Side-chain swaps in a minibinder against Bifidobacterium longum adenylate kinase

The starting design is a 93-residue helical minibinder that rests its fourth helix against adenylate kinase from Bifidobacterium longum. All structures and all effects of sequence changes described here are inferred by computation, not measured.

Target sequence: MRLLIMGPQGVGKGTQAALLAEHFNIPTISTGDIFRYNIKNKTELGLEAMSYTDKGELVPDSLTNKIVKDRLAKEDCKNGWILDGYPRNAAQVTALDEMLADLDTPLDHVVALEAARDVLLERMKKRAAEQGRADDTPEAIAKRLETYEKETAPLLDIYEARGLLVVVNGVGDIDEISGRIISHLE

Starting binder sequence: RYDVSNLANPSARMAMMAIVRHFSRPGAKGLSPRAEELIEEILENAMGDVTPTAQRLIMVLAEDGAIDEDLYRELFILLQFGEEFDEEDFFAQ

Here is the predicted structure of the unmutated complex.
Amino acid sequence: MRLLIMGPQGVGKGTQAALLAEHFNIPTISTGDIFRYNIKNKTELGLEAMSYTDKGELVPDSLTNKIVKDRLAKEDCKNGWILDGYPRNAAQVTALDEMLADLDTPLDHVVALEAARDVLLERMKKRAAEQGRADDTPEAIAKRLETYEKETAPLLDIYEARGLLVVVNGVGDIDEISGRIISHLE
Amino acid sequence: RYDVSNLANPSARMAMMAIVRHFSRPGAKGLSPRAEELIEEILENAMGDVTPTAQRLIMVLAEDGAIDEDLYRELFILLQFGEEFDEEDFFAQ
Repeated sequence: MRLLIMGPQGVGKGTQAALLAEHFNIPTISTGDIFRYNIKNKTELGLEAMSYTDKGELVPDSLTNKIVKDRLAKEDCKNGWILDGYPRNAAQVTALDEMLADLDTPLDHVVALEAARDVLLERMKKRAAEQGRADDTPEAIAKRLETYEKETAPLLDIYEARGLLVVVNGVGDIDEISGRIISHLE
Repeated sequence: RYDVSNLANPSARMAMMAIVRHFSRPGAKGLSPRAEELIEEILENAMGDVTPTAQRLIMVLAEDGAIDEDLYRELFILLQFGEEFDEEDFFAQ
């Protein structure tokens, strides 16, 4: 099972990814964690990433694509994976298509978790209070959701046109949400 | 103390939260006037593209000797990829 997972901040995407990973016995993969691992361990790809960050530069997409492909080629990924945070734009969708073709590992589904704005607002407010922080303003939360929807909609449209998109309601208990996702995938 | 909760960019928010947390610890170095100026600029533009200013802030913090190489690199990864992480889980404990 080879999955992409998508969802706005506060929807519980990481929790659901972990449950799916356990259910299918596959690794979860995030682009940031791949970079952090390679930098800490001073791998060849990690040294390349450090050459950019040490100059105060962001990592280019070409390196991001290389590090994702390197990760998906590992032995622990041979039975599948869940990829979080990549692709983030149409060019990266194309790059993913090419690397999955090269690996002969086609994508099975794209899971998009959704929730109403007011549900996300309540969750973020509750988390801030628990951490002793000021609440996010409704304006900031609205802007983050607007940006997420604007940037993500083109990607979801691409995968929907391919018949890979699975949209799941992210409201409810953790196990209820996980059951909904799994029911769409099996 | 700086409240970065209103940043619209989730990755920039993660990086700035890591910075604020680091400088809130006992024994942390004080922020230089230039670093404080950059933080204030970020907060004044909270709804916009703060990534270039945050890049400069991280570089200034390193030049000031206020952060080590490991944190410098971590902050750049957060600034670019931080939206991938759940805020609560990432900063847990």

Binder helix 4 lies along target residues Ser30 to Ile39 and Met50 to Val59, combining nonpolar packing with hydrogen bonds to the target backbone. The binder's N-terminal loop, helix 1 and Met47 meet a second patch, from target Asp136 to Arg144. Acidic binder residues in and just before helix 5 pair with target Arg127 and Arg133. Each mutant is compared with the parent sequence, the best design up to that point.

Versus the parent sequence, p.Glu87Tyr probably binds worse, according to the prediction. Binder Glu87, in helix 5, forms a salt bridge with target Arg133. Tyrosine rests against target Gln131 and Arg133 instead, and this packing may not repay the lost charge pair.

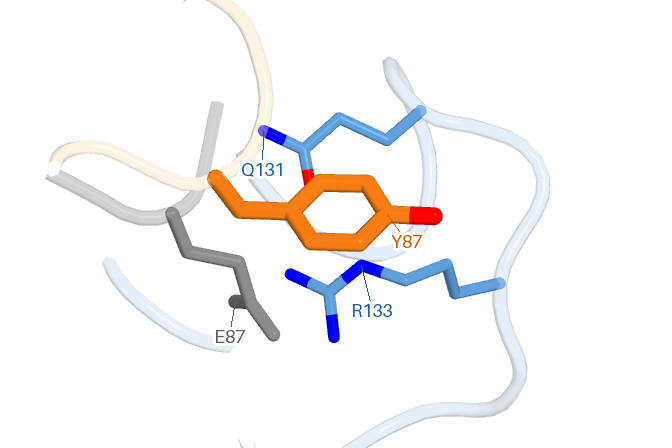
The p.Glu87Tyr swap beside target Gln131 and Arg133, with the old side chain gray, the new one orange and target residues blue. The close-ups each come from a single predicted structure, whose polar contacts are dashed; the text counts only contacts that most of the models share.

The p.Glu83Leu mutant is expected to bind slightly less avidly than the parent sequence. Binder Glu83, in helix 4, only grazes target Arg88, whereas leucine packs against target Ser30 and Gly85. The distant N-terminal loop of the binder loses contacts with target Thr137, Lys143 and Arg144, which may outweigh the local gain.

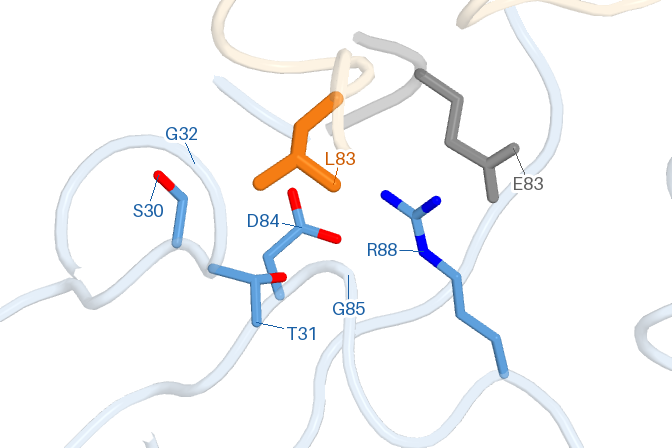
The p.Glu83Leu swap near target Ser30, Gly85 and Arg88.

The pair p.Ser5His and p.Arg73Lys yields a worse predicted binder. Histidine keeps the binder loop's backbone hydrogen bond to target Arg144. In helix 4, lysine loses arginine's salt bridge with target Asp54 and most of its packing against target Ile39 and Met50. That loss is a plausible cause, although neither swap is tested alone.

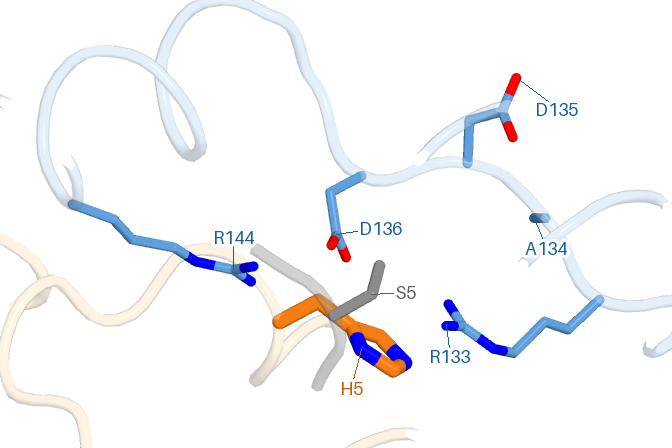
The p.Ser5His swap with target Arg133 to Asp136 and Arg144.

Predicted binding with p.Phe76Met improves slightly. Binder Phe76, in helix 4, covers target Thr53, Gly56, Glu57 and Leu58, while methionine retains only Thr53 and Gly56. A flexible chain may fit this loop more easily than a rigid ring, but the contacts alone do not explain the gain. The swap enters the parent sequence.

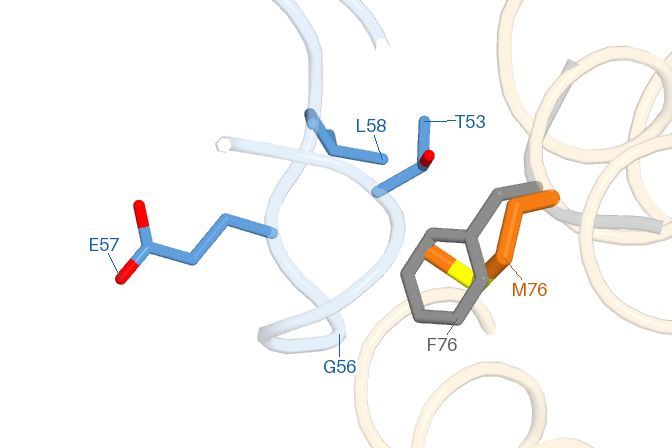
The p.Phe76Met swap against target Thr53, Gly56, Glu57 and Leu58.

Versus the parent sequence, p.Leu7Ile with p.Arg73Tyr is predicted to bind about equally well. Binder position 7, in the N-terminal loop, loses its backbone hydrogen bond to target Arg144. Binder Tyr73 replaces the salt bridge to target Asp54 with a hydrogen bond and extends its packing to target Thr53 and Asp54. The effects may cancel, and the pair is not retained.

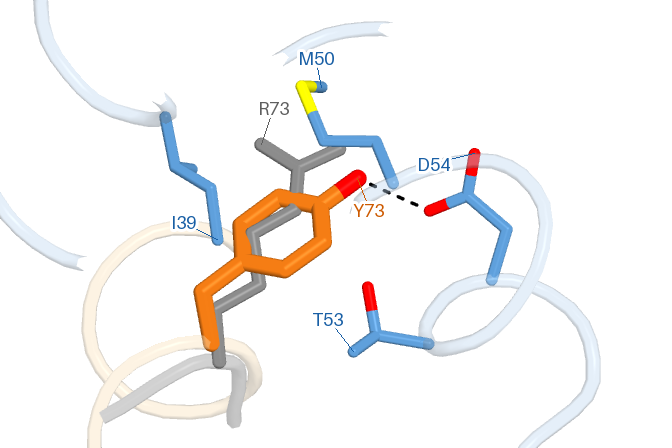
The p.Arg73Tyr swap among target Ile39, Met50, Thr53 and Asp54.

The single p.Leu7Ile mutant is expected to bind less avidly than the parent sequence. The backbone bond to target Arg144 again disappears, and the binder shifts on the target. Isoleucine branches close to the backbone and may disturb the loop in this background. The comparison suggests that binder Tyr73 compensates for it in the preceding mutant.

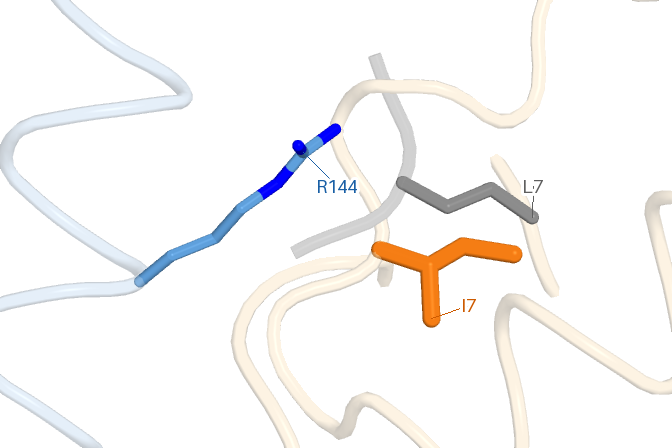
The p.Leu7Ile swap beside target Arg144.

Combining p.Arg73Tyr and p.Phe90Tyr gives a slightly better predicted binder. Binder Tyr73 again lies across target Ile39, Met50, Thr53 and Asp54 and hydrogen bonds to the aspartate, so a ring with a polar tip seems to suit this mixed surface. In helix 5, binder Tyr90 gives up most of phenylalanine's contact with target Arg36. The gain cannot be assigned to either swap, and both join the parent sequence.

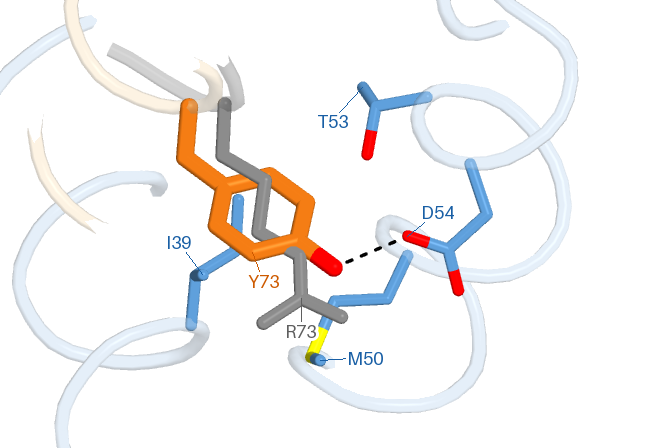
The p.Arg73Tyr swap with target Ile39, Met50, Thr53 and Asp54.

Modelled binding with p.Glu88His holds. Binder Glu88, in helix 5, touches target Arg127 but lies near the like charge of target Glu130. Histidine leaves both for target Gln131, perhaps shedding an attraction along with a repulsion. The parent sequence is unchanged.

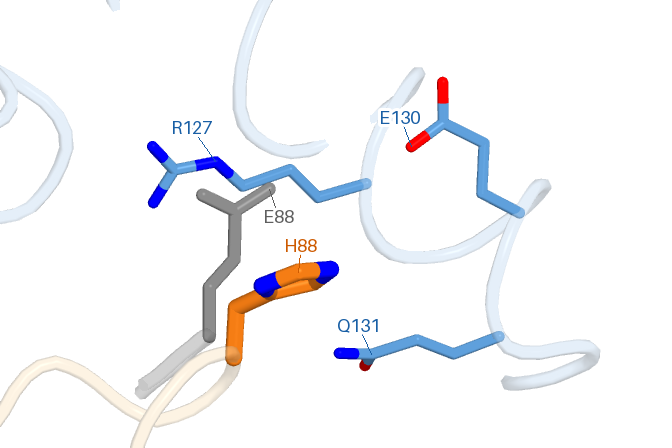
The p.Glu88His swap near target Arg127, Glu130 and Gln131.

Versus the parent sequence, p.Leu7Ile with p.Glu83Asp is computed to bind about as well. Binder Asp83 forms a salt bridge with target Arg88, where glutamate only packs, and avoids the like charge of target Glu151. Here binder Ile7 keeps the backbone bond to target Arg144, so its effect appears to depend on the surrounding sequence. Neither swap is kept.

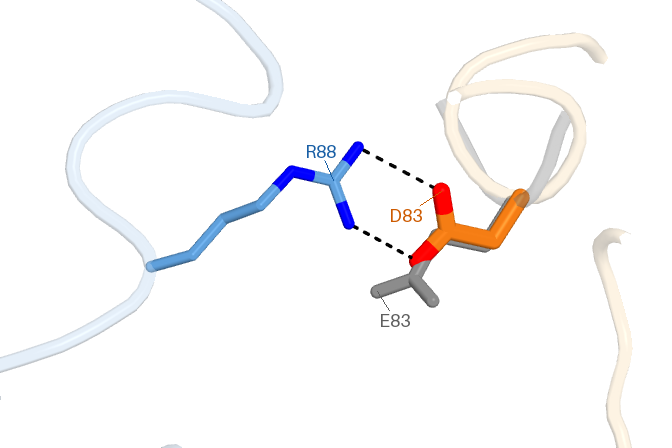
The p.Glu83Asp swap beside target Arg88.

The mutant carrying p.Ser5Ala and p.Tyr73His is expected to bind much as the parent sequence does. Binder Ala5 makes a backbone hydrogen bond to target Arg144, which the parent's serine only brushes. Histidine preserves tyrosine's packing and hydrogen bonds to target Thr53 and Asp54, suggesting that another polar ring can serve. The pair is not carried forward.

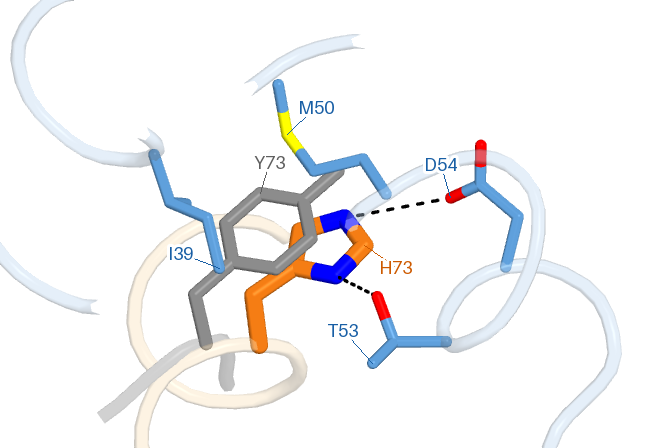
The p.Tyr73His swap among target Ile39, Met50, Thr53 and Asp54.

The p.Arg13Trp swap makes a worse predicted binder. Binder Arg13, in helix 1, forms a salt bridge with target Asp136 despite the nearby positive charges of target Arg133 and Arg144. Tryptophan packs against target Asp135 and Arg144, while binder Met47 loses target Glu139 and Ala140. The lost bridge and added bulk seem to cost more than relieving the repulsion gains.

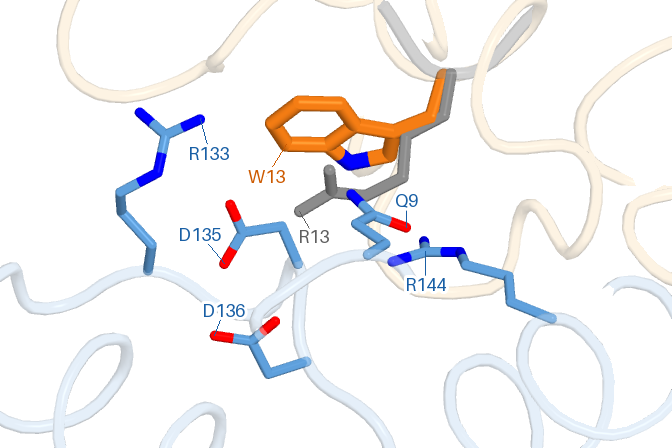
The p.Arg13Trp swap with target Arg133, Asp135, Asp136 and Arg144.

Predicted binding with p.Glu87Lys worsens. Reversing the charge removes the salt bridge with target Arg133, and the binder settles in a different position, with lysine against target Gly14. Together with the tyrosine variant, this points to a preference for an acid at binder position 87.

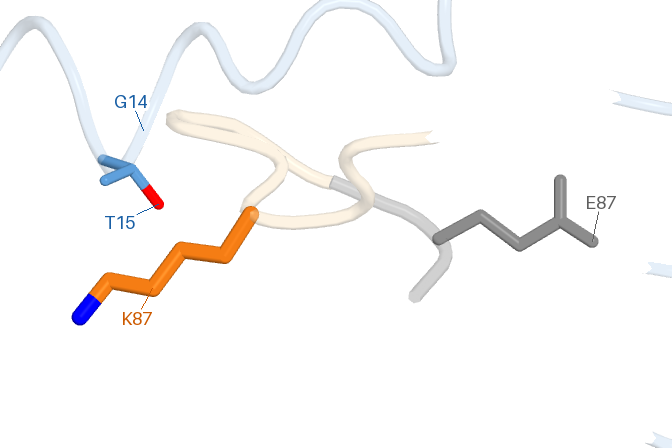
The p.Glu87Lys swap near target Gly14 and Thr15, with the old binder superposed on the new pose.

Versus the parent sequence, p.Tyr73Arg with p.Asp89Glu is predicted to bind slightly worse. Arginine restores the salt bridge with target Asp54, but packs only against target Met50 and approaches the like charge of target Lys42. Binder position 89, in helix 5, makes no lasting contact with either side chain, and the cost cannot be apportioned from this mutant alone.

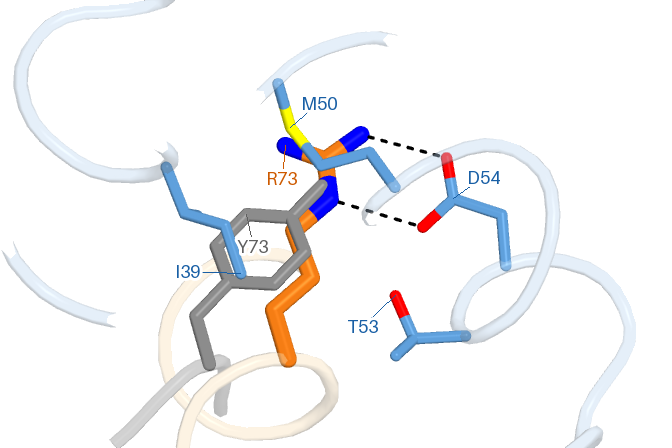
The p.Tyr73Arg swap among target Ile39, Met50, Thr53 and Asp54.

The single p.Tyr73Arg mutant is expected to bind about as avidly as the parent sequence. Arginine again touches target Met50 and pairs with target Asp54, apparently making up for the ring's broader packing. Any advantage of tyrosine therefore seems small or dependent on context, and p.Asp89Glu may contribute to the preceding decline. The parent sequence keeps Tyr73.

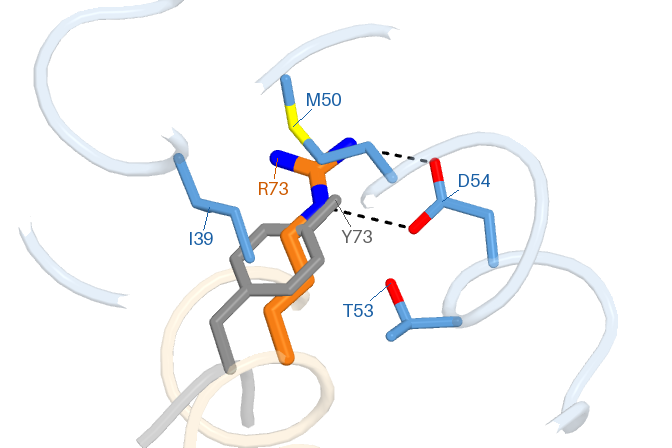
The p.Tyr73Arg swap facing target Ile39, Met50, Thr53 and Asp54.

The p.Glu88Thr swap is computed to be roughly neutral and is not retained. Threonine hydrogen bonds to target Gln131, whereas glutamate sits by target Arg127 and Glu130. As histidine also makes little difference, binder position 88 appears tolerant.

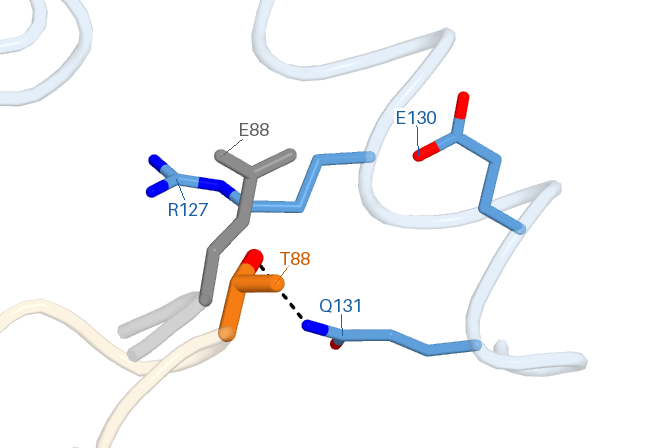
The p.Glu88Thr swap near target Arg127, Glu130 and Gln131.

Modelled binding with p.Glu84Asp worsens. Binder Glu84, at the end of helix 4, packs against target Ser30, Thr31 and Gly85 and hydrogen bonds to the backbone of target Thr31 and Gly32 and to the Thr31 side chain. Aspartate keeps only the Gly32 bond and adds a salt bridge with target Arg88. Since the charge is unchanged, the longer reach of glutamate is likely what matters.

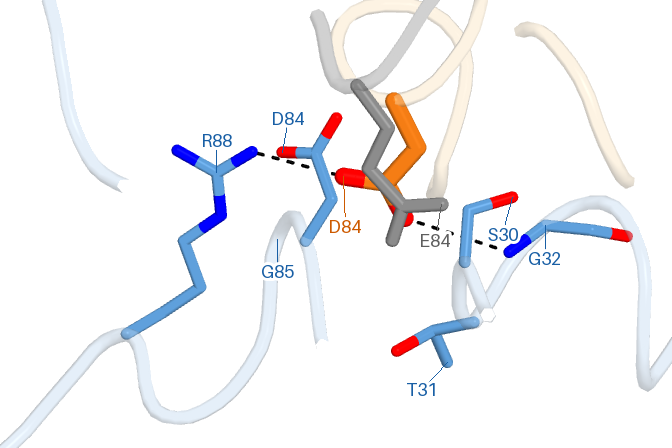
The p.Glu84Asp swap with target Ser30, Thr31, Gly32, Gly85 and Arg88.

Versus the parent sequence, p.Gln80Trp is predicted to bind far worse. Binder Gln80, in helix 4, hydrogen bonds to the backbone of target Val59, and its own backbone bonds to target Arg88. Tryptophan lies against target Glu57, Leu58 and Val59 but makes neither bond. Binder Pro10 and Met47 also lose contacts on the second patch, suggesting that the bulky ring disturbs the wider fit.

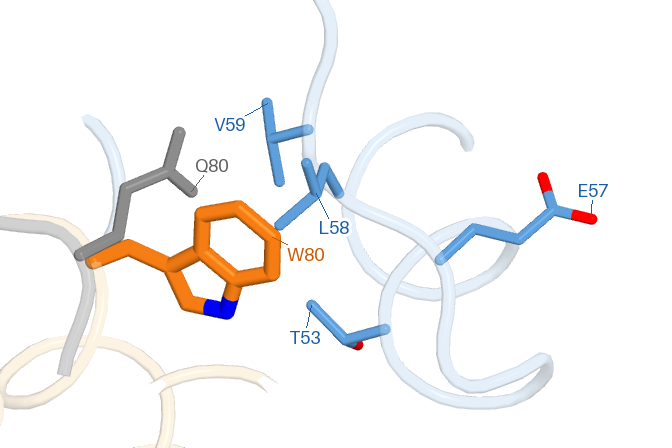
The p.Gln80Trp swap against target Thr53, Glu57, Leu58 and Val59.

The p.Tyr72Gln mutant is expected to bind more avidly than the parent sequence. Binder Tyr72, in helix 4, leans on target Thr53 and hydrogen bonds to its backbone. Glutamine gives up the packing but bonds to the backbone of both target Thr53 and Asp54, so a flexible amide may better match this helix end. The binder's N-terminal loop also gains hydrogen bonds to target Thr137 and Arg144. The swap joins the parent sequence.

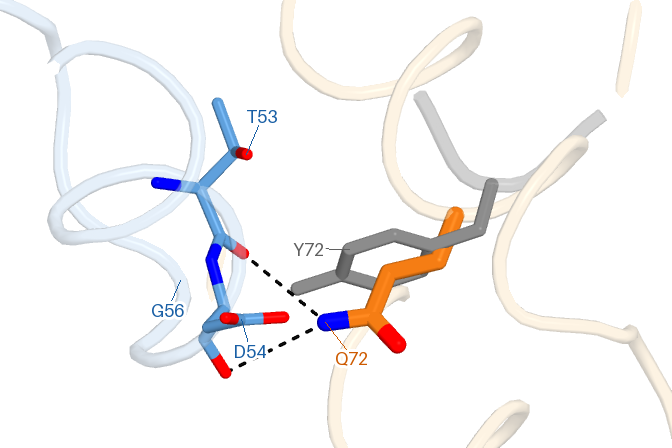
The p.Tyr72Gln swap beside target Thr53, Asp54 and Gly56.

The p.Pro10Thr swap is predicted to be about neutral. Binder Pro10, in helix 1, packs against target Arg144, whereas threonine only skims target Gln9 and Arg144. Contacts elsewhere are both gained and lost, and the proline's packing seems dispensable. The parent sequence stays as it is.

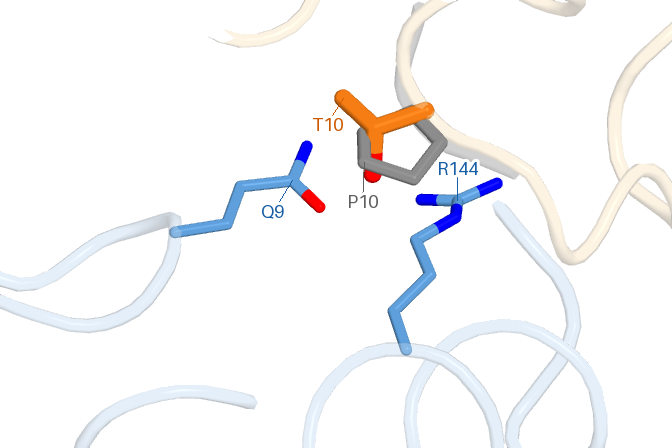
The p.Pro10Thr swap near target Gln9 and Arg144.

The best design overall carries p.Tyr72Gln, p.Arg73Tyr, p.Phe76Met and p.Phe90Tyr. It is predicted to bind far better than the starting design, and its interface is modelled with confidence.

Final binder sequence: RYDVSNLANPSARMAMMAIVRHFSRPGAKGLSPRAEELIEEILENAMGDVTPTAQRLIMVLAEDGAIDEDLQYELMILLQFGEEFDEEDYFAQ

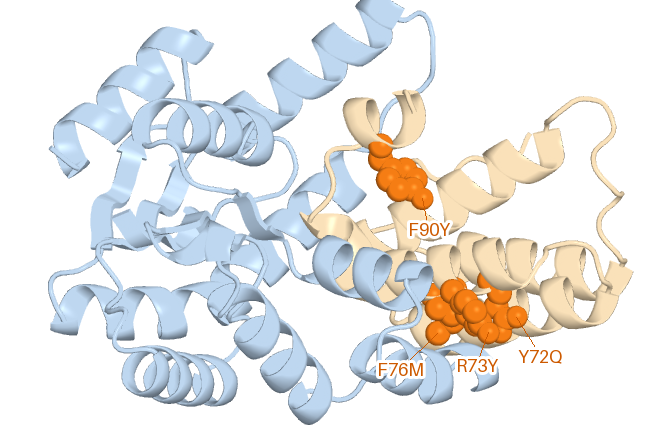
The final complex, with the target pale blue, the binder pale orange and side chains that differ from the start shown as orange spheres.

The predictions favor a binder whose helix 4 carries the interface and offers polar side chains that reach the target backbone. These are glutamine at binder position 72 for target Thr53 and Asp54, glutamine at 80 for target Val59, and glutamate at 84 for target Thr31 and Gly32. Methionine is slightly preferred to phenylalanine at binder position 76. Position 73 accepts tyrosine, arginine or apparently histidine, each of which packs against target Met50 while engaging target Asp54. Binder Ile77, Phe81 and Phe85 supply nonpolar packing, although they are not varied, and Tyr90 has no established role of its own.

Outside that helix, the predictions favor arginine at binder position 13 for target Asp136, glutamate at 87 for target Arg133, and leucine at 7 in a loop whose backbone bonds to target Arg144. Binder positions 10 and 88 tolerate the alternatives tried. The changes to avoid are tryptophan at 80 or 13, a shorter acid at 84, a reversed or probably even a removed charge at 87 and, in at least one background, isoleucine at 7.